A tryptophan on a helix near the C-terminus is the most distinctive residue of this site, offering a broad aromatic face beside a leucine and a phenylalanine. The target is a zinc ribbon domain-containing protein from a candidate division Zixibacteria bacterium, possibly a single domain of it, and the binder is an 88-residue helical miniprotein. All structures and binding outcomes here come from computation, not from experiment.

Target sequence: MLNTINCWSCKEEVEVPEKVTRQDECPKCGTPLKCCFHCRFYDKEAYHQCLEPQAEWVRYKEKANFCEYFKYRFAYMEKQEEMPLDTPEARKNAWDSLFED

Starting binder: NLSWEEQLARFIRRVSRKARRKGVMLRSLARREAHARWDRKMRRLIARGASEAAKLELYMNLMIVLVLIDEEVDEFDRRERRTGRHHQ

Computed backbone of the complex, before any changes:
Amino acid sequence: MLNTINCWSCKEEVEVPEKVTRQDECPKCGTPLKCCFHCRFYDKEAYHQCLEPQAEWVRYKEKANFCEYFKYRFAYMEKQEEMPLDTPEARKNAWDSLFED
Amino acid sequence: NLSWEEQLARFIRRVSRKARRKGVMLRSLARREAHARWDRKMRRLIARGASEAAKLELYMNLMIVLVLIDEEVDEFDRRERRTGRHHQ
Repeated sequence: MLNTINCWSCKEEVEVPEKVTRQDECPKCGTPLKCCFHCRFYDKEAYHQCLEPQAEWVRYKEKANFCEYFKYRFAYMEKQEEMPLDTPEARKNAWDSLFED
Repeated sequence: NLSWEEQLARFIRRVSRKARRKGVMLRSLARREAHARWDRKMRRLIARGASEAAKLELYMNLMIVLVLIDEEVDEFDRRERRTGRHHQ
């Protein structure tokens, strides 16, 4: 469950290797796995459509790349499109969960 | 003891100075730093053998934090426009 992505090209949910290479392809359609459209840092509203400022700009988001900052955008991240309950307590707990040491 | 709201405000101010120095967008850098913290916490959670439900809950907490960041960035930018300051 947690190690699947939604292929941007064929839209199938596919299992992916923990460590990705440029040669790894979607088992259903053959599109490269290591591309910006499969990366959690892809954001069409962001500068260079990438949330990682240290990454070199990648022009073609659909093509296999050499990015060393690539991290999968897992299918469960896309399925959780609905916001969790947004209460004052939830806000405090969420902040503390990430920012308390 | 700072409230979480004060911590968030301080975080955004710190990241804004860093973003100006690096020539990057404030929102992008702030959201990326939240992701980095989440990755560290997730690695620790996995190492402890946490349940799938606990891992998903931590992801949902990230979703809330990203909303908090977006709201605070919007407020920060609104204040900058009201004062007439522009990023150089």

The binder's first and third helices meet that tryptophan, target Trp95, while its second helix reaches toward target Phe41 and Pro53. Each trial alters the parent sequence, the best binder so far, and is compared with it.

The first trial, M25I, changes a loop methionine that only grazes target Tyr47. By the model, binding is about as likely as before. Isoleucine finds no lasting partner, but there was probably little to lose.

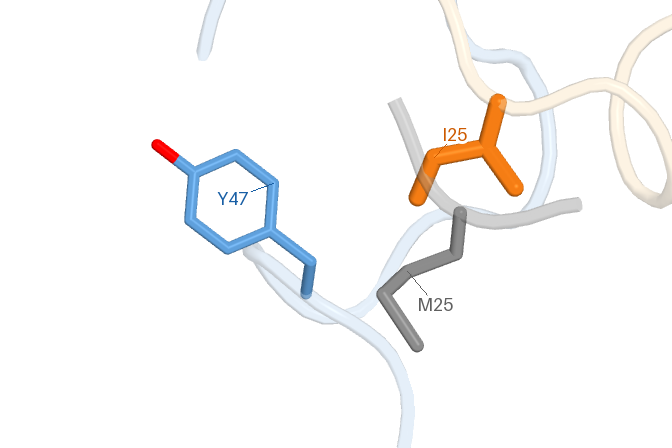
M25I near target Tyr47, with the old side chain gray, the new one orange and the target's residues blue. Here and below, any dashes link polar atoms that lie close in one sampled model; only those that persist from model to model count as bonds in the text.

R32K+M63F replaces a second-helix arginine that lies against target Glu52 and Pro53, forming a salt bridge with the former, and a third-helix methionine touching target Gln80, Met83 and Pro84. The predicted likelihood of binding hardly moves. Lysine keeps only Pro53, phenylalanine shifts to target Glu81, and a few contacts elsewhere lapse; these losses do not explain the level result.

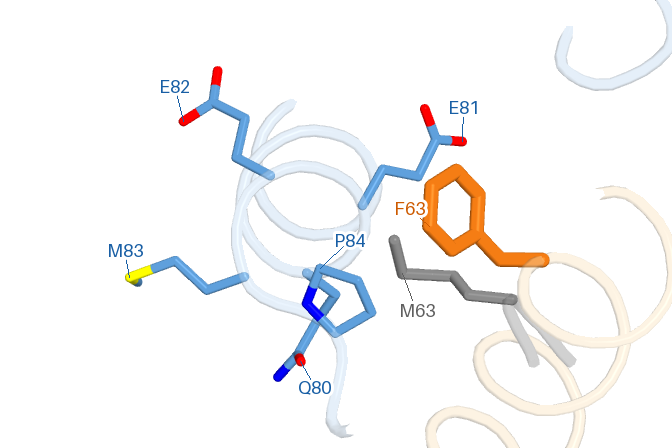
M63F with target residues Gln80 through Pro84.

In R37W, the outgoing second-helix arginine rests on target Phe99, hydrogen-bonds to the Leu98 backbone and pairs with Asp101. The model finds the variant no more or less likely to bind. Tryptophan retains only Phe99, suggesting that the polar links are dispensable.

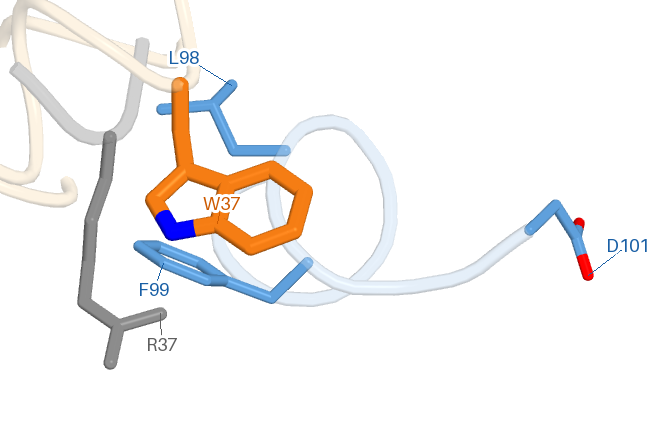
R37W beside target Leu98, Phe99 and Asp101.

S28D+R37F+K41Y+N61F changes that arginine again, along with a serine skimming target Ala46 and Leu51, a lysine touching target Leu98 and the Glu100 backbone, and an asparagine that sits against target Ala94 and hydrogen-bonds to Ser97. This variant is far less likely to bind, by the model, and cannot be placed reliably. Crowding by the new rings is plausible, though no single change can be blamed.

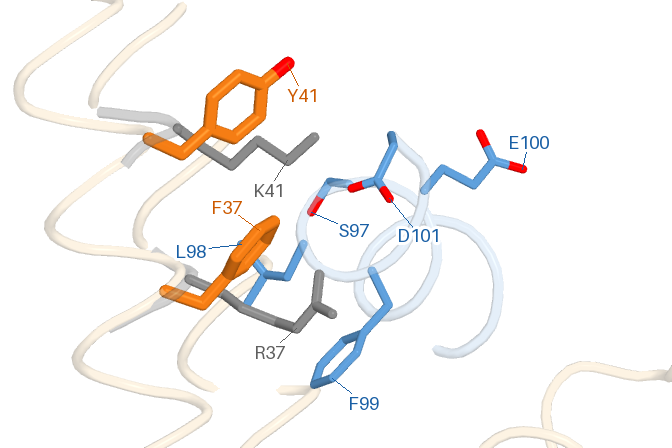
R37F and K41Y, laid onto the parent's pose, near target Ser97 through Asp101.

E52D shortens a third-helix glutamate in contact with target Leu2. Binding becomes more likely, by the model, and the variant becomes the parent sequence. Aspartate keeps Leu2, while binder Arg32 gains target Phe41. The shorter acid may suit the target's N-terminus better, but the contacts offer no clear explanation.

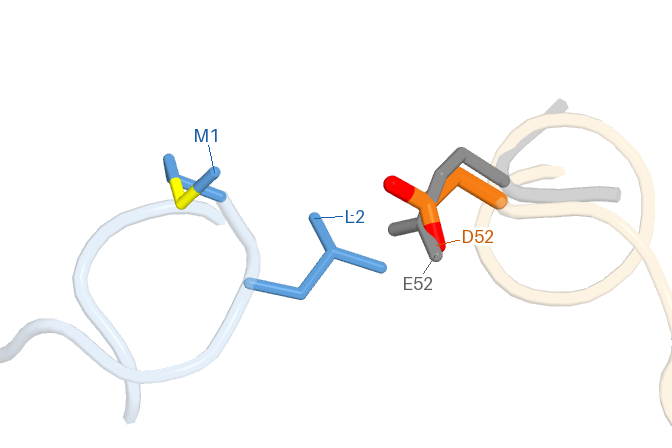
E52D beside target Met1 and Leu2.

D52I puts a branched hydrocarbon in place of that aspartate against target Leu2. The model rates it less likely to bind. Both this position and binder Lys55 lose Leu2, so a hydrophobic neighbor evidently does not guarantee that a hydrophobic residue will fit.

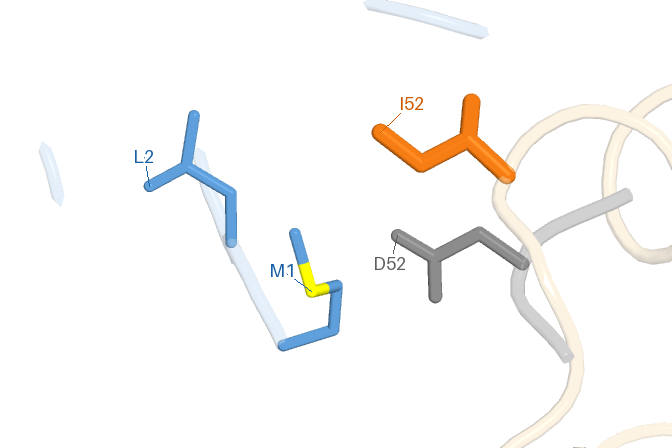
D52I beside target Met1 and Leu2.

L29K+D52S+L56M+E71R replaces binder residues that respectively brush target Pro53, touch Leu2, lie on Tyr76 and form a salt bridge with Arg91. Predicted binding is less likely. None of the replacements holds a steady contact. Placing arginine opposite target Arg91 could turn attraction into repulsion, although its share of the loss is unknown.

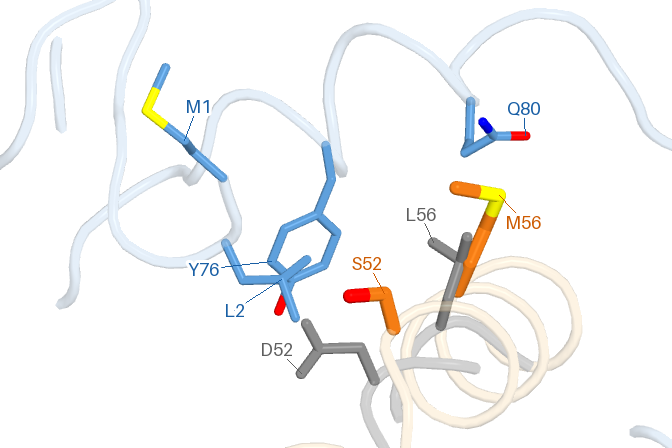
L56M and D52S with target Met1, Leu2, Tyr76 and Gln80.

K41T removes the second-helix lysine that reaches target Leu98 and the Glu100 backbone. The modelled chance of binding stays about level. Threonine only skims target Ser97 and Leu98, but new third-helix contacts with target Gln80 and Met83 may compensate.

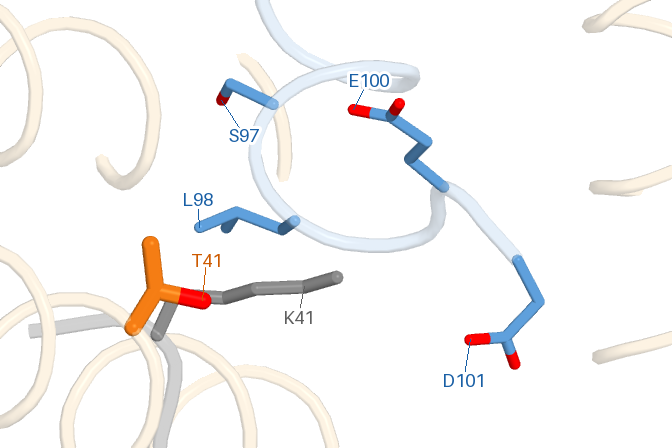
K41T near target Ser97, Leu98, Glu100 and Asp101.

M63F is now tried alone, where the methionine lies against target Met83 and Pro84. By the model, the binder is less likely to bind. The ring finds no steady partner, and binder Leu58 and Tyr59 lose target Leu98 and Tyr76. Since it was tolerated alongside R32K in the earlier parent, its fit seems to depend on context.

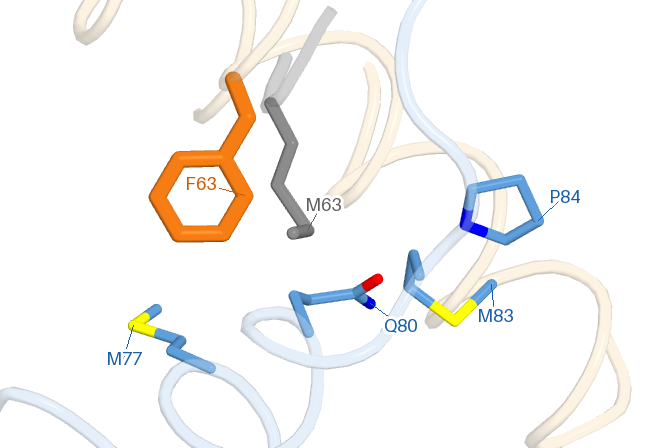
M63F with target Met77, Gln80, Met83 and Pro84.

A34G+L68N changes a second-helix alanine at the edge of target Leu98 and a third-helix leucine resting on target Arg91 and Trp95. The pair leaves the design far less likely to bind, by the model, with no dependable pose. Glycine can loosen a helix and asparagine puts a polar group against a hydrophobic surface; either or both could be responsible.

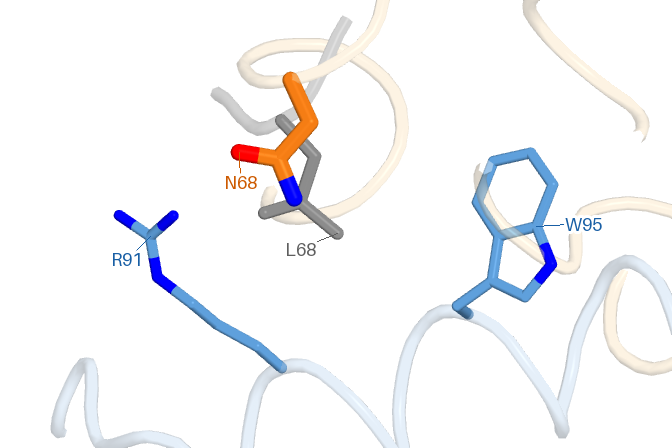
L68N, laid onto the parent's pose, beside target Arg91 and Trp95.

M63R returns to the methionine against target Met83 and Pro84. The model judges this variant far more likely to bind, and it is carried forward. Arginine still touches Met83 and adds a hydrogen bond to the target's Glu81 backbone. Its flexible stem probably preserves methionine's packing, while its tip offers donors that neither methionine nor phenylalanine has.

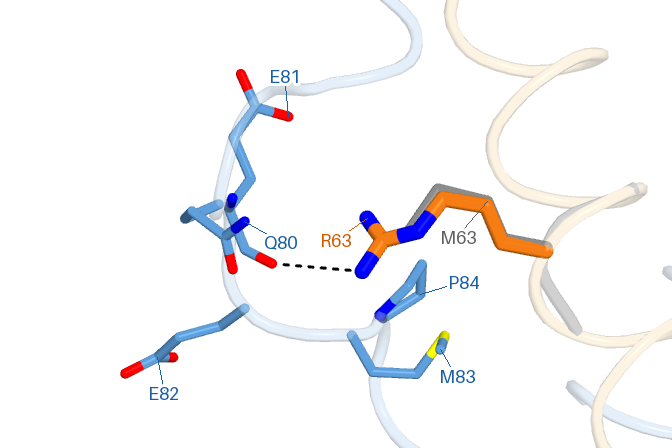
M63R with target residues Gln80 through Pro84.

M25R alters the loop methionine, which has no lasting target partner in this parent. Binding is predicted to be about equally likely. Arginine settles against target Tyr47, but this peripheral contact appears to add little alone.

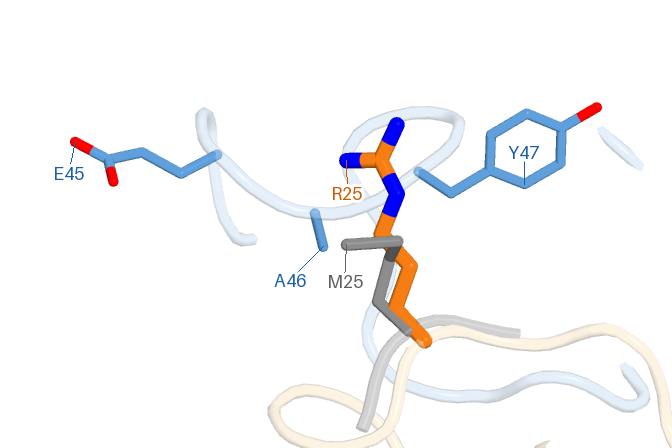
M25R near target Glu45, Ala46 and Tyr47.

R37Q replaces the arginine that engages target Leu98, Phe99 and Asp101. The model sees essentially no change in the likelihood of binding. Like tryptophan, glutamine keeps just Phe99, again implying that the salt bridge is not essential.

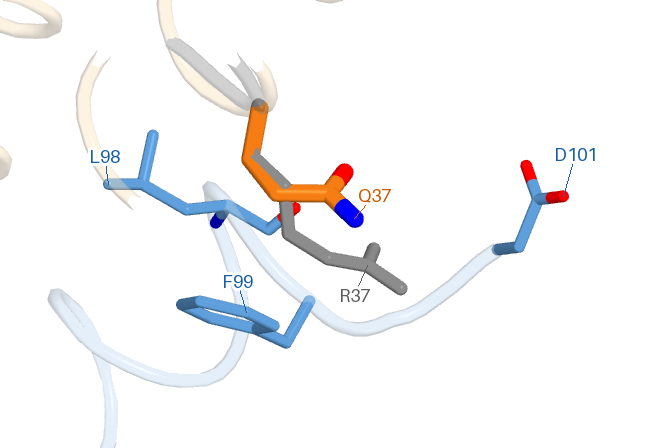
R37Q beside target Leu98, Phe99 and Asp101.

M25R+R31K combines the change at the unpartnered loop methionine with one at a second-helix arginine that grazes target Asp43 and Leu51. This design is more likely to bind, by the model, and takes over as the parent sequence. Arg25 meets target Tyr47, and Lys31 settles on target Leu51. Because M25R alone was neutral, the gain probably comes from the shorter lysine's fit, by itself or together with Arg25.

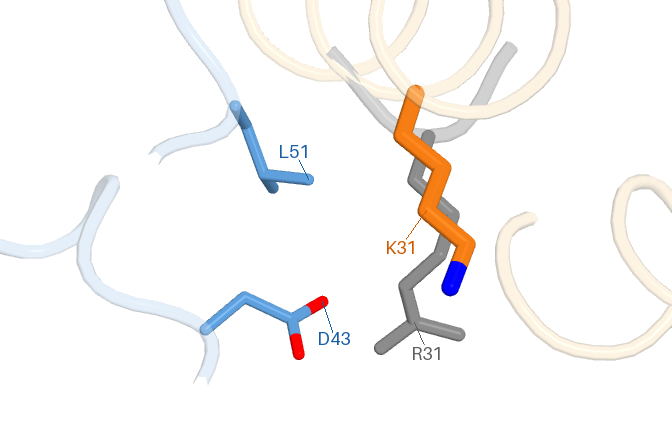
R31K beside target Asp43 and Leu51.

F11Y+H35I+W38A+D77N changes a first-helix phenylalanine on target Trp95 and Phe99, a second-helix histidine on target Phe41, a tryptophan spanning target Arg40, Met77 and Leu98, and an aspartate without steady contacts. The modelled likelihood of binding rises, and the whole set is kept. Tyrosine preserves the aromatic contacts, isoleucine touches Arg40 as well as Phe41, alanine only brushes Leu98, and asparagine remains unpartnered. Binder Asp39 regains a salt bridge with target Arg40, and binder Met42 reaches target Tyr76. Removing bulk may let the second helix settle, but the individual effects cannot be separated.

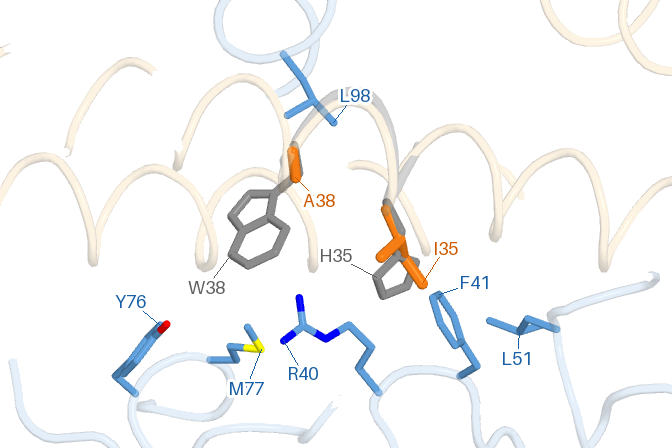
H35I and W38A with target Arg40, Phe41, Leu51, Tyr76, Met77 and Leu98.

L8I+R32G+D39N+M60I alters a leucine on target Trp95, an arginine spanning target Phe41 and Leu51 through Pro53, the aspartate paired with target Arg40, and a methionine on target Met83 and Pro84. By the model, binding becomes far less likely. Ile8 keeps Trp95, but the other new residues lose their partners, including the salt bridges to target Glu52 and Arg40. Neighboring binder contacts also lapse, suggesting that the second helix loses its hold through some combination of these changes.

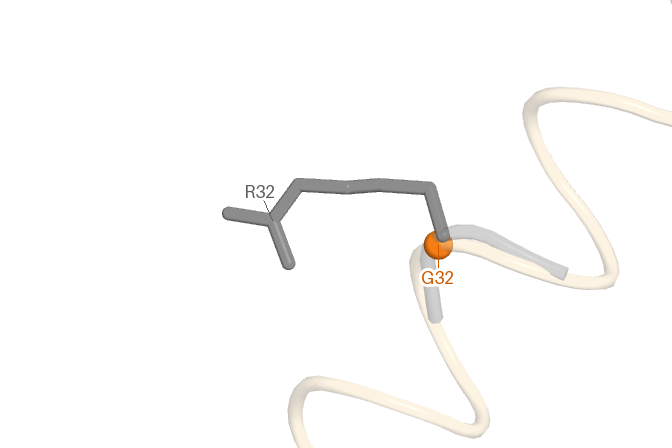
R32G, with the parent laid onto the new pose and no target residue close enough to draw.

K31Y replaces the lysine, which in this parent both touches target Leu51 and forms a salt bridge with Asp43. The variant is far less likely to bind, according to the model. Tyrosine keeps Leu51 but cannot supply the charge, and binder Arg32, Met42 and Arg63 also lose contacts. The missing ion pair and the ring's bulk probably unsettle the wider interface.

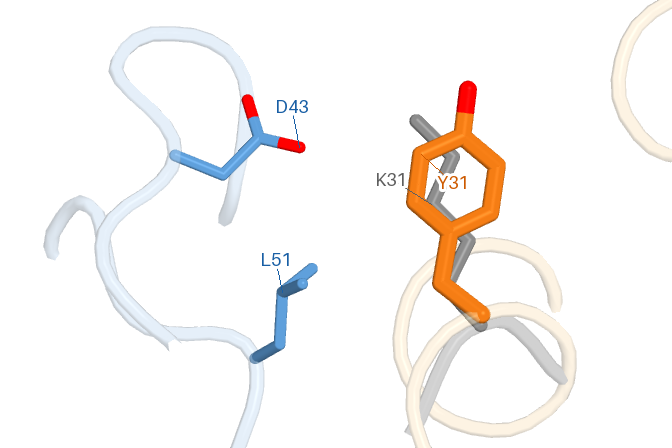
K31Y beside target Asp43 and Leu51.

The best design overall carries F11Y+M25R+R31K+H35I+W38A+E52D+M63R+D77N. By the model, it is far more likely to bind than the starting binder, and its interface is predicted with confidence.

Best binder: NLSWEEQLARYIRRVSRKARRKGVRLRSLAKREAIARADRKMRRLIARGASDAAKLELYMNLRIVLVLIDEEVDEFNRRERRTGRHHQ

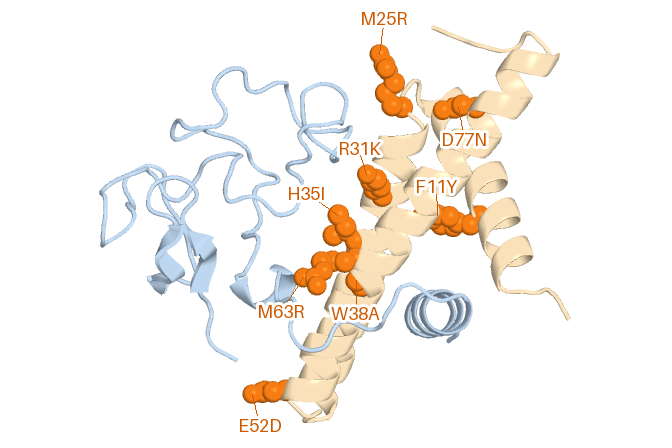
The whole final complex, with the target pale blue, the binder pale orange and side chains that differ from the start as orange spheres.

Against this target, the predictions favor a hydrophobic surface around target Trp95, Leu98 and Phe99, supplied by binder Trp4, Leu8, Tyr11 and Val65, with Ile64 and Leu68 alongside, although most of these were never varied alone. The clearest preference is for arginine at binder position 63, which in the best design hydrogen-bonds to the backbone of target Met77, Glu78 and Lys79. Lysine is favored at binder position 31, opposite target Asp43, and aspartate at 52, by the target's N-terminus. Binder Arg32, Asp39 and Glu71 complement target Glu52, Arg40 and Arg91 and seem worth retaining, though the evidence comes from combined changes. Binder positions 25, 37 and 41 tolerate the single substitutions tried, and 38 need not be large. The predictions discourage tyrosine at 31, phenylalanine at 63 and isoleucine at 52 and, less certainly, glycine in the second helix or a polar residue at 68.